User: The target is a plasmid stabilization system protein from Flavobacterium.

Target sequence: MKKKHRLIITAQAEINISDAFEYYEYNQPHVGEYFLSVLEKCFLSIETNPEIYKIAFSNFRQAKVPKFPFVVIYKVELNEIIVAKVFHTYRNPIKKIK

Starting nanobody, numbered sequentially along the chain: QVQLVESGGGLVQAGGSLRLSCAASGFDFSRANMHWYRQAPGKEREWVAAIRASGGSTHYADSVKGRFTISRDNAKNTVYLQMNSLKPEDTAVYYCNVILFSPRRYIKAYWGQGTQVTVSA

The two are predicted to dock like this:
Amino acid sequence: MKKKHRLIITAQAEINISDAFEYYEYNQPHVGEYFLSVLEKCFLSIETNPEIYKIAFSNFRQAKVPKFPFVVIYKVELNEIIVAKVFHTYRNPIKKIK
Amino acid sequence: QVQLVESGGGLVQAGGSLRLSCAASGFDFSRANMHWYRQAPGKEREWVAAIRASGGSTHYADSVKGRFTISRDNAKNTVYLQMNSLKPEDTAVYYCNVILFSPRRYIKAYWGQGTQVTVSA
């Protein structure tokens, strides 16, 4: 009998989201706001069914952000969903996971 | 209601200094990462600096690193941008920004109306 998990966005993930927002807003006004709205729906999807997305490595799962080249890296703990990173699927930014 | 109000802009000669302020209200300032952006005429808006809520760590765009300093005063709900060694290419409208994360997964960006900085040669 699984209870609803509380979704927690880590400080690292908040920074990732802020960086992505800056990138899109720099290129065109309102695109960053659109990214945030799509990402919020992605978080809702994860919260609704935390284990539908496959494990990418270790205990971390990976959910693709629709329409954007980003993934949400998260793990499911006892009563929590921990969003560890929001990460560009290719390059630059950053090491994906290591 | 979330409100961000920038001030401290003005006209200054190259090599001079200015200190911008952004007064924040309507959210828990002590838990928010704060950002400065700028937009020059005819150019796209660019990120300038960020300061984290936790630990107060700071980050800067390469173009301003070493010249600009972001800081915050949580008792006054205010973020600052100290701008030294100003150059004509620093001429822009400077915006304060916050992205808020709520217990219900709301992710929303808020912007101030901006303050004009003009650096004359």

All structures and binding changes here are computed predictions, not lab measurements.

Is the nanobody's F101→L variant likely to gain or lose affinity?

Expert: It is predicted to lose affinity. In CDR3, F101 rests against the target's I9, E14 and I17, and with leucine the model finds no reliable binding arrangement. The broad aromatic ring probably covers this patch better. The starting design remains the parent sequence.

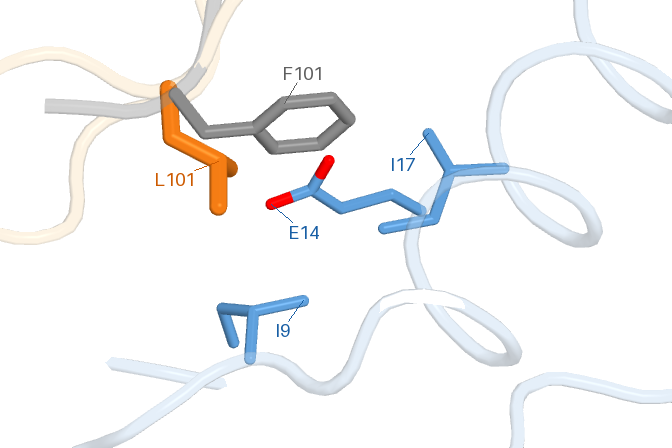
F101→L beside target residues I9, E14 and I17, with the old side chain gray, the new one orange and the target's residues blue. The close-ups each come from a single predicted structure, whose polar contacts are dashed; the text counts only contacts that most of the models share.

User: What verdict would you give R52→L?

Expert: Unfavourable; predicted binding goes down. R52, in CDR2, only grazes the target's I15, yet the leucine variant cannot be placed with confidence. So faint a contact doesn't explain the loss, though removing a positive charge may matter against this acidic surface.

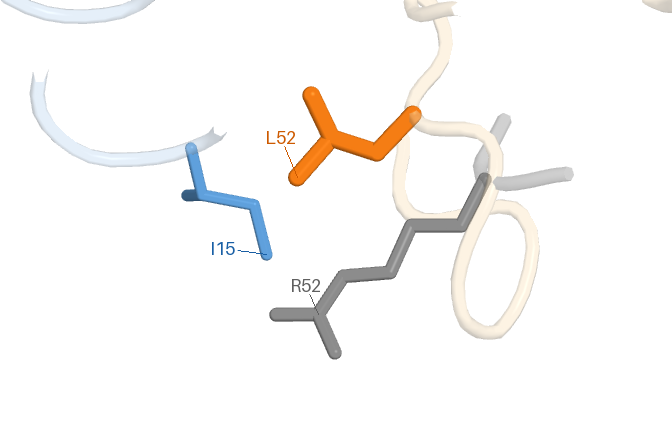
R52→L with the target's I15.

User: Estimate whether I99→T + Y106→M improves, impairs or maintains binding.

Expert: It likely impairs binding. In CDR3, I99 lies against the target's S18 and F21, while Y106 brushes its E40. The variant has no dependable docked position. Polar threonine may suit F21 poorly, but either mutation could be responsible.

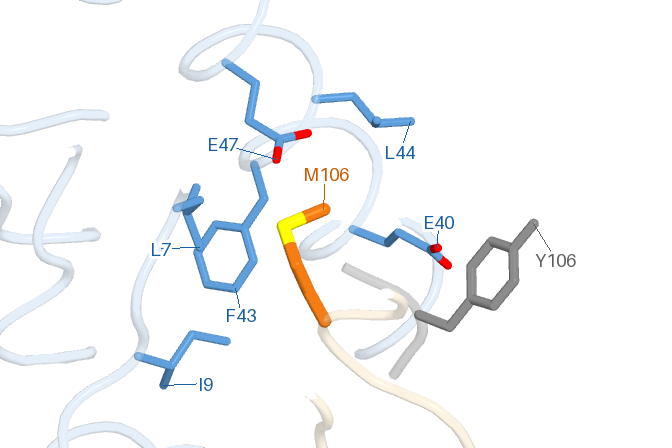
Y106→M with the target's L7, I9, E40, F43, L44 and E47.

User: Should I expect R52→M + I107→W to boost binding?

Expert: No, expect a decline. I107, in CDR3, nestles among the target's I17, L36, L39, E40 and F43, and the model cannot settle on a complex for the variant. Tryptophan may be too bulky there, although the charge at 52 is also gone.

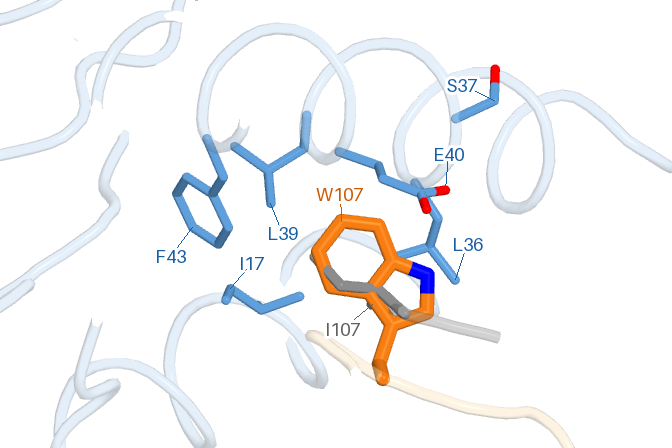
I107→W amid the target's I17, L36, L39, E40 and F43.

User: Does A109→L bind less or more avidly than the parent sequence?

Expert: Far more avidly, by prediction. In CDR3, A109 touches only the target's F21, whereas leucine also reaches E33, plausibly filling space that alanine leaves empty. Its neighbours sit differently too: the binder's Y106 now lies across the target's L7, E40, F43, L44 and E47, largely displacing the binder's R105. This variant becomes the parent sequence.

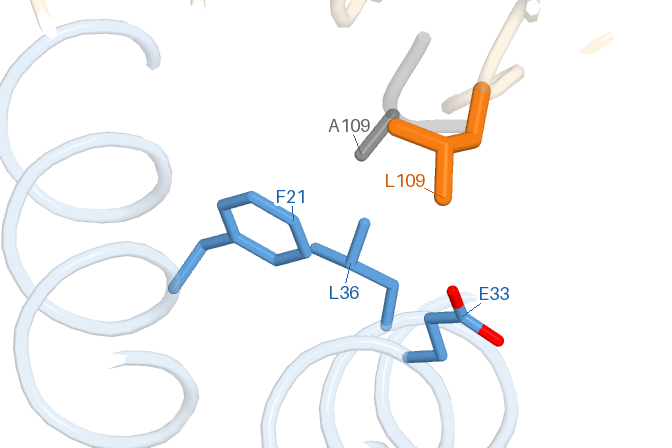
A109→L with the target's F21, E33 and L36.

User: Categorise N97→H: affinity-enhancing, affinity-reducing or affinity-neutral.

Expert: Strongly affinity-reducing in the model. N97, at the base of CDR3, skims the target's F21. Histidine presses against it, but the nanobody shifts. Despite new contacts elsewhere, the binder's H35 loses its hydrogen bond to target E22, and framework residues Y37 and W47 leave target E25. The larger ring probably wedges the partners out of alignment.

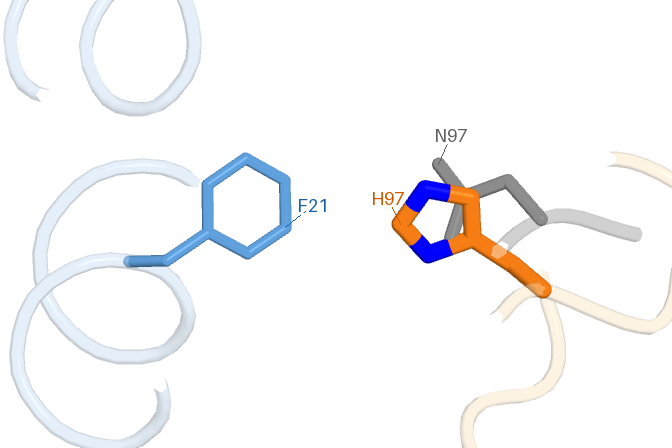
N97→H next to the target's F21.

User: Is H35→N likely to gain or lose affinity?

Expert: Likely neither; predicted affinity holds. H35, in CDR1, contacts the target's F21 and E22 and hydrogen-bonds to the latter. Asparagine keeps only the E22 contact, without the bond. A new hydrogen bond from the binder's N33 to target S18 may compensate. The parent sequence keeps H35.

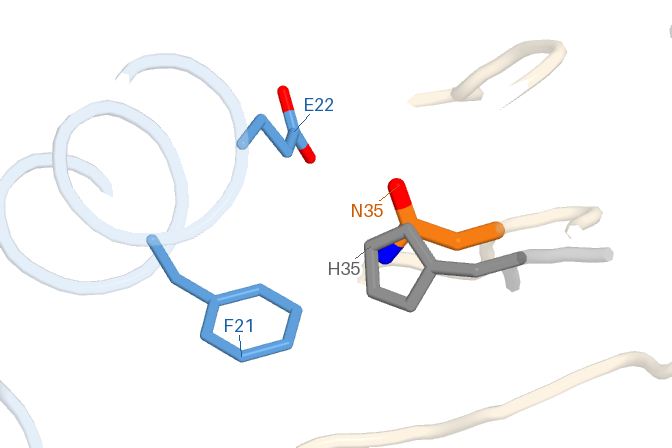
H35→N with the target's F21 and E22.

User: What is your verdict on L109→H?

Expert: Unfavourable; binding is expected to fall. Histidine stays on the target's F21 but trades E33 for L36, and the salt bridge from framework R45 to target E33 disappears. A flat, polar ring seems to fit this largely hydrophobic spot less well than leucine.

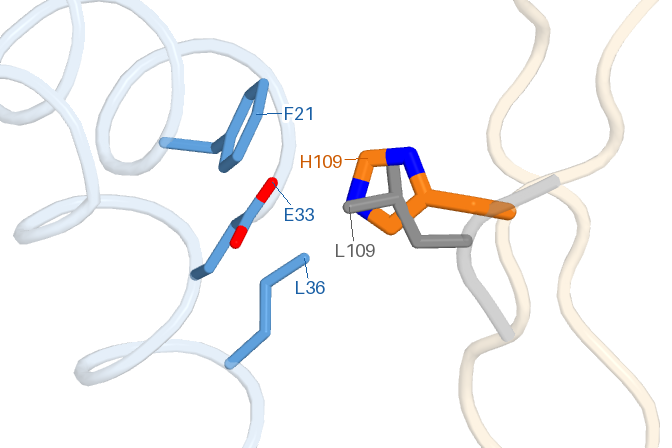
L109→H with the target's F21, E33 and L36.

User: Does Y106→R + L109→V improve, impair or maintain binding?

Expert: The prediction is that it impairs binding. Arginine gives up tyrosine's broad footprint and its hydrogen bond to the target's E47, merely brushing E40. The shorter valine hardly reaches the target's F21 and L36. The binder's R105 moves onto the surface Y106 vacates, but both mutated sites lose contact, and either could account for the drop.

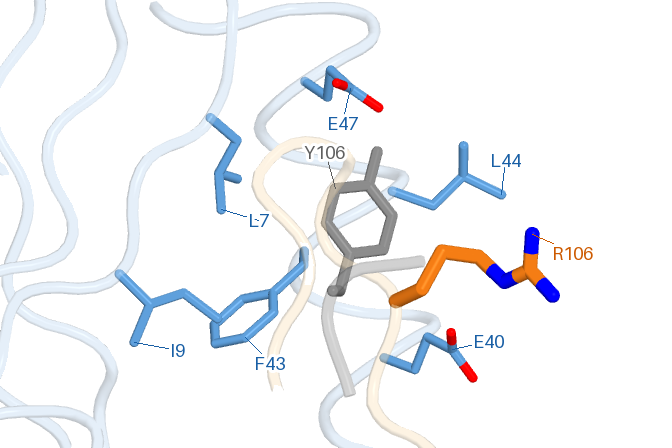
Y106→R with the target's L7, I9, E40, F43, L44 and E47.

User: Should I expect a boost from P103→R + Y106→K?

Expert: No, a decline is predicted. P103, in CDR3, leans on the target's R6, whereas arginine finds no lasting partner, perhaps through charge repulsion. Lysine at 106 retains only the target's E40. Nearby glutamates apparently don't make it a good substitute for the ring, though the two effects can't be separated.

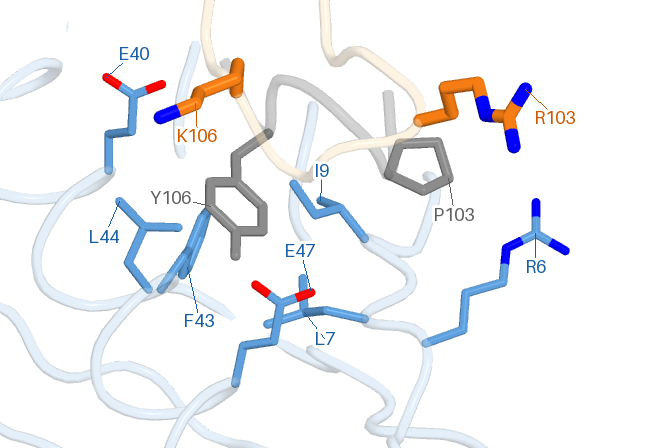
P103→R + Y106→K with the target's R6, L7, E40, F43 and E47.

User: Does H35→L + F101→V bind less or more avidly?

Expert: Much less avidly, according to the model. Leucine cannot hydrogen-bond to the target's E22 and scarcely meets it. Valine keeps the target's I9 and E14 but loses I17, and the binder's Y106 lifts off target L7, F43 and L44. Since H35→N tolerates losing that bond, the missing ring at 101 is a plausible cause, but leucine may contribute.

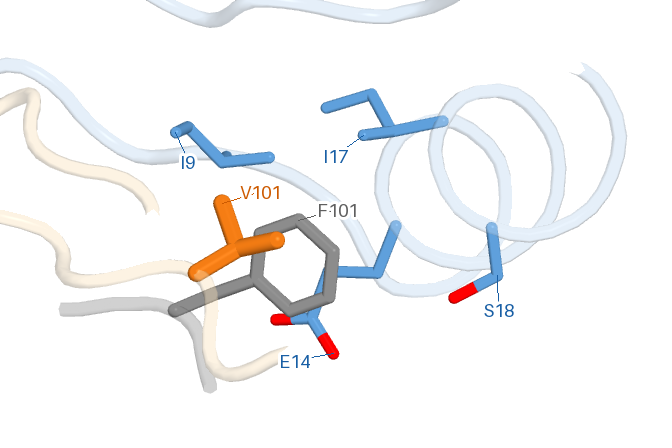
F101→V with the target's I9, E14, I17 and S18.

User: How would you categorise Y106→R + L109→I?

Expert: As sharply affinity-reducing, in prediction. Arginine again only skims the target's E40. Isoleucine contacts the target's F21 and L36 instead of F21 and E33, the nanobody shifts, and its I107 loses target I17. The fall is greater than with Y106→R + L109→V, suggesting that side-chain shape at 109 matters as well as hydrophobicity.

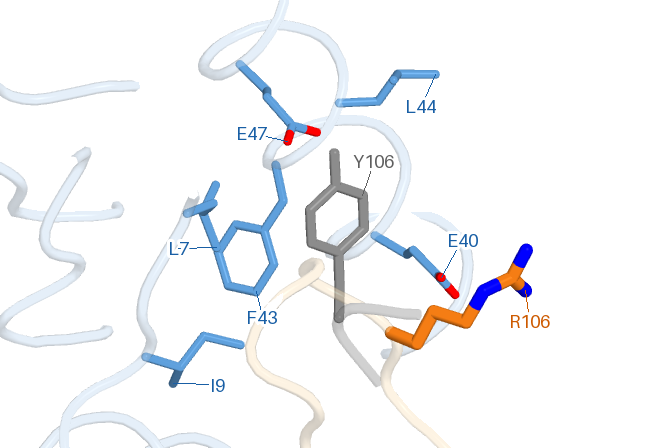
Y106→R near the target's L7, E40, F43, L44 and E47.

User: Assess whether I107→K is likely to gain or lose affinity.

Expert: It is expected to lose a great deal. I107 sits in the hydrophobic pocket formed by the target's I17, L36, L39 and F43, and with lysine no credible complex emerges. Burying a charge there is probably too costly.

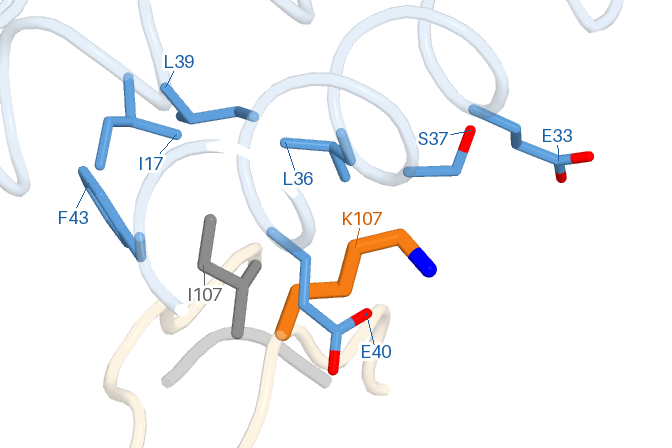
I107→K amid the target's I17, L36, L39 and F43.

User: What verdict does I99→V get?

Expert: Neutral; predicted binding is flat. Valine touches the target's F21 and L36 just as isoleucine does, so the extra carbon appears dispensable while the side chain stays hydrophobic. The parent sequence retains I99.

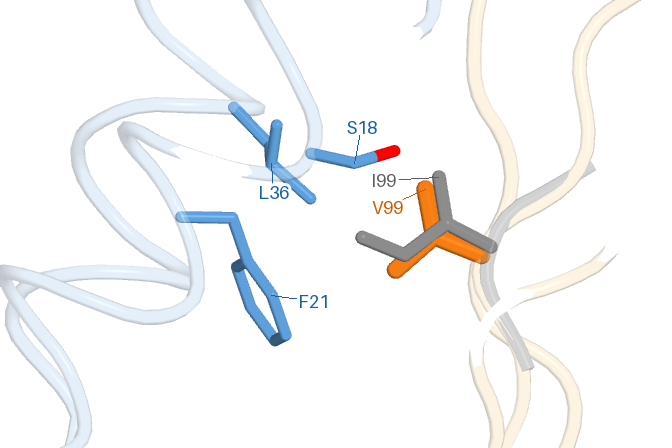
I99→V with the target's S18, F21 and L36.

User: Estimate whether I99→V + Y106→F improves, impairs or maintains binding.

Expert: It likely maintains binding. Valine keeps its contacts, and phenylalanine covers the same target residues as tyrosine, losing only the hydrogen bond to E47. Because I99→V alone is neutral, this suggests that the ring at 106 matters more than its hydroxyl. Neither mutation is carried forward.

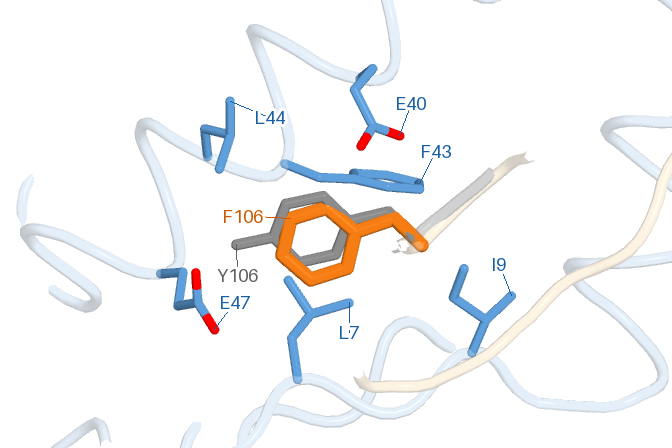
Y106→F with the target's L7, E40, F43, L44 and E47.

User: Should P103→E boost binding?

Expert: No, expect it to decline. Glutamate forms a salt bridge with the target's R6, but the binder's I107 loses target I17. An exposed ion pair may be worth little, and proline's rigidity may help shape the loop, which would also fit the loss in the P103→R variant.

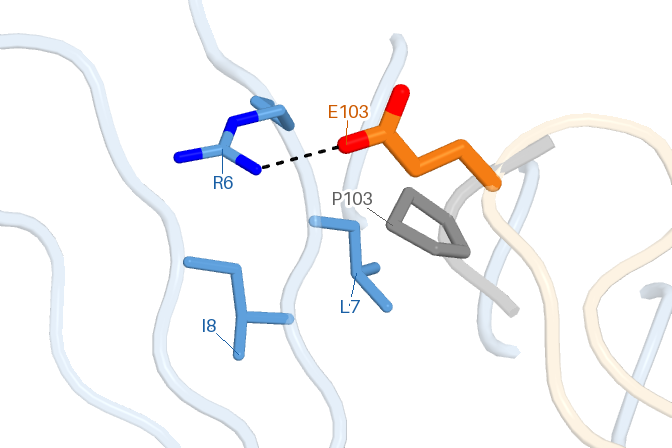
P103→E with the target's R6, L7 and I8.

User: Does R52→K + R105→P bind less or more avidly than the parent sequence?

Expert: More avidly, the model predicts. R52 now forms a salt bridge with the target's D19, and lysine bridges both D19 and E22. Proline at 105, like arginine, only grazes target E40 but may brace CDR3. The binder's Y106 gains target I9, and its R104 pairs with target E47, albeit near the like-charged target K4. Neither mutation can be credited alone, and both enter the parent sequence.

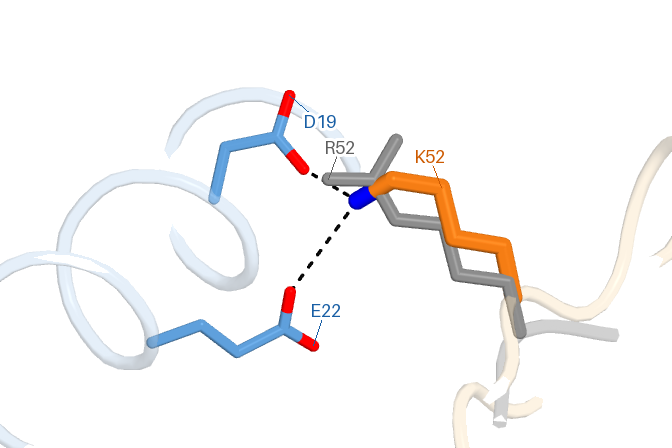
R52→K with the target's D19 and E22.

User: Categorise F101→L on this parent sequence.

Expert: Strongly affinity-reducing, as modelled. Phenylalanine contacts the target's E14 and I17, while leucine contacts I9 and E14. Like valine, it misses I17, so the ring's reach probably matters.

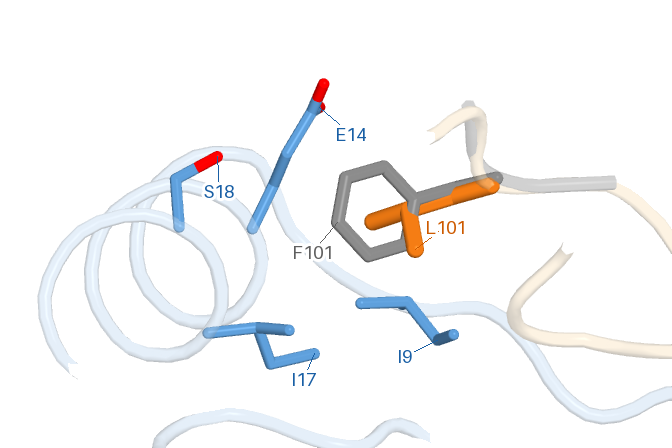
F101→L with the target's I9, E14, I17 and S18.

User: Is P105→Y likely to gain or lose affinity?

Expert: A loss is predicted. Both residues make only glancing contact with the target's E40, but with tyrosine the binder's R104 loses its salt bridge to target E47, and its Y106 leaves target I9. Proline therefore seems to act by positioning its neighbours, and it stays.

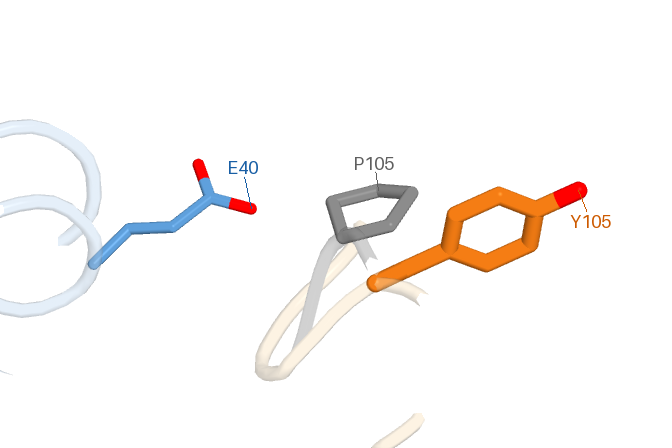
P105→Y beside the target's E40.

User: Which design is best overall, and what does this target want?

Expert: The best carries R52→K + R105→P + A109→L. It is predicted to bind far better than the start, with a confidently modelled interface.

Final sequence: QVQLVESGGGLVQAGGSLRLSCAASGFDFSRANMHWYRQAPGKEREWVAAIKASGGSTHYADSVKGRFTISRDNAKNTVYLQMNSLKPEDTAVYYCNVILFSPRPYIKLYWGQGTQVTVSA

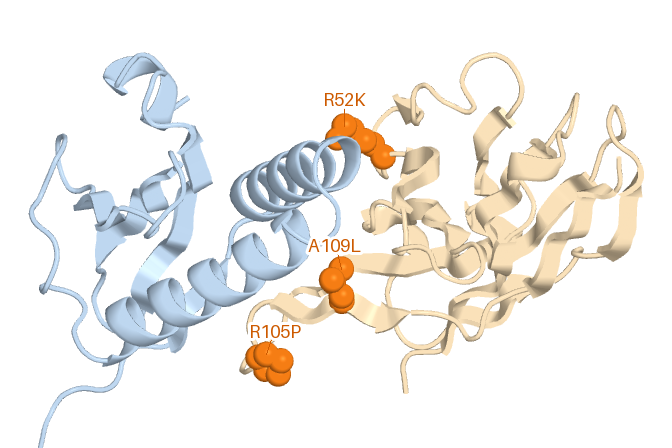
The whole final complex, with the target pale blue, the binder pale orange and side chains that differ from the start as orange spheres.

The predictions favor a hydrophobic CDR3 laid against the target's helices. That means isoleucine at 107 in the I17, L36, L39 and F43 pocket, leucine at 109 on F21, E33 and L36, and isoleucine or valine at 99 on F21 and L36. They favor aromatic rings on either side: phenylalanine at 101 over the target's E14 and I17, and tyrosine or phenylalanine at 106 over its L7, F43 and L44. Prolines at 103 and 105 appear to hold the loop in shape.

Around this core, the preferred design meets target acids with polar partners: K52 with D19 and E22, H35 with E22 (asparagine also serves), Y37 with E25, R45 with E33, and R104 with E47.

The predictions argue against charge at 103 or 107, histidine at 97 or 109, a smaller aliphatic residue at 101 and leucine at 52. Every variant without a ring at 106 also fares worse, though each carries a second mutation. Even a new salt bridge is no predicted gain when the hydrophobic core loosens along with it.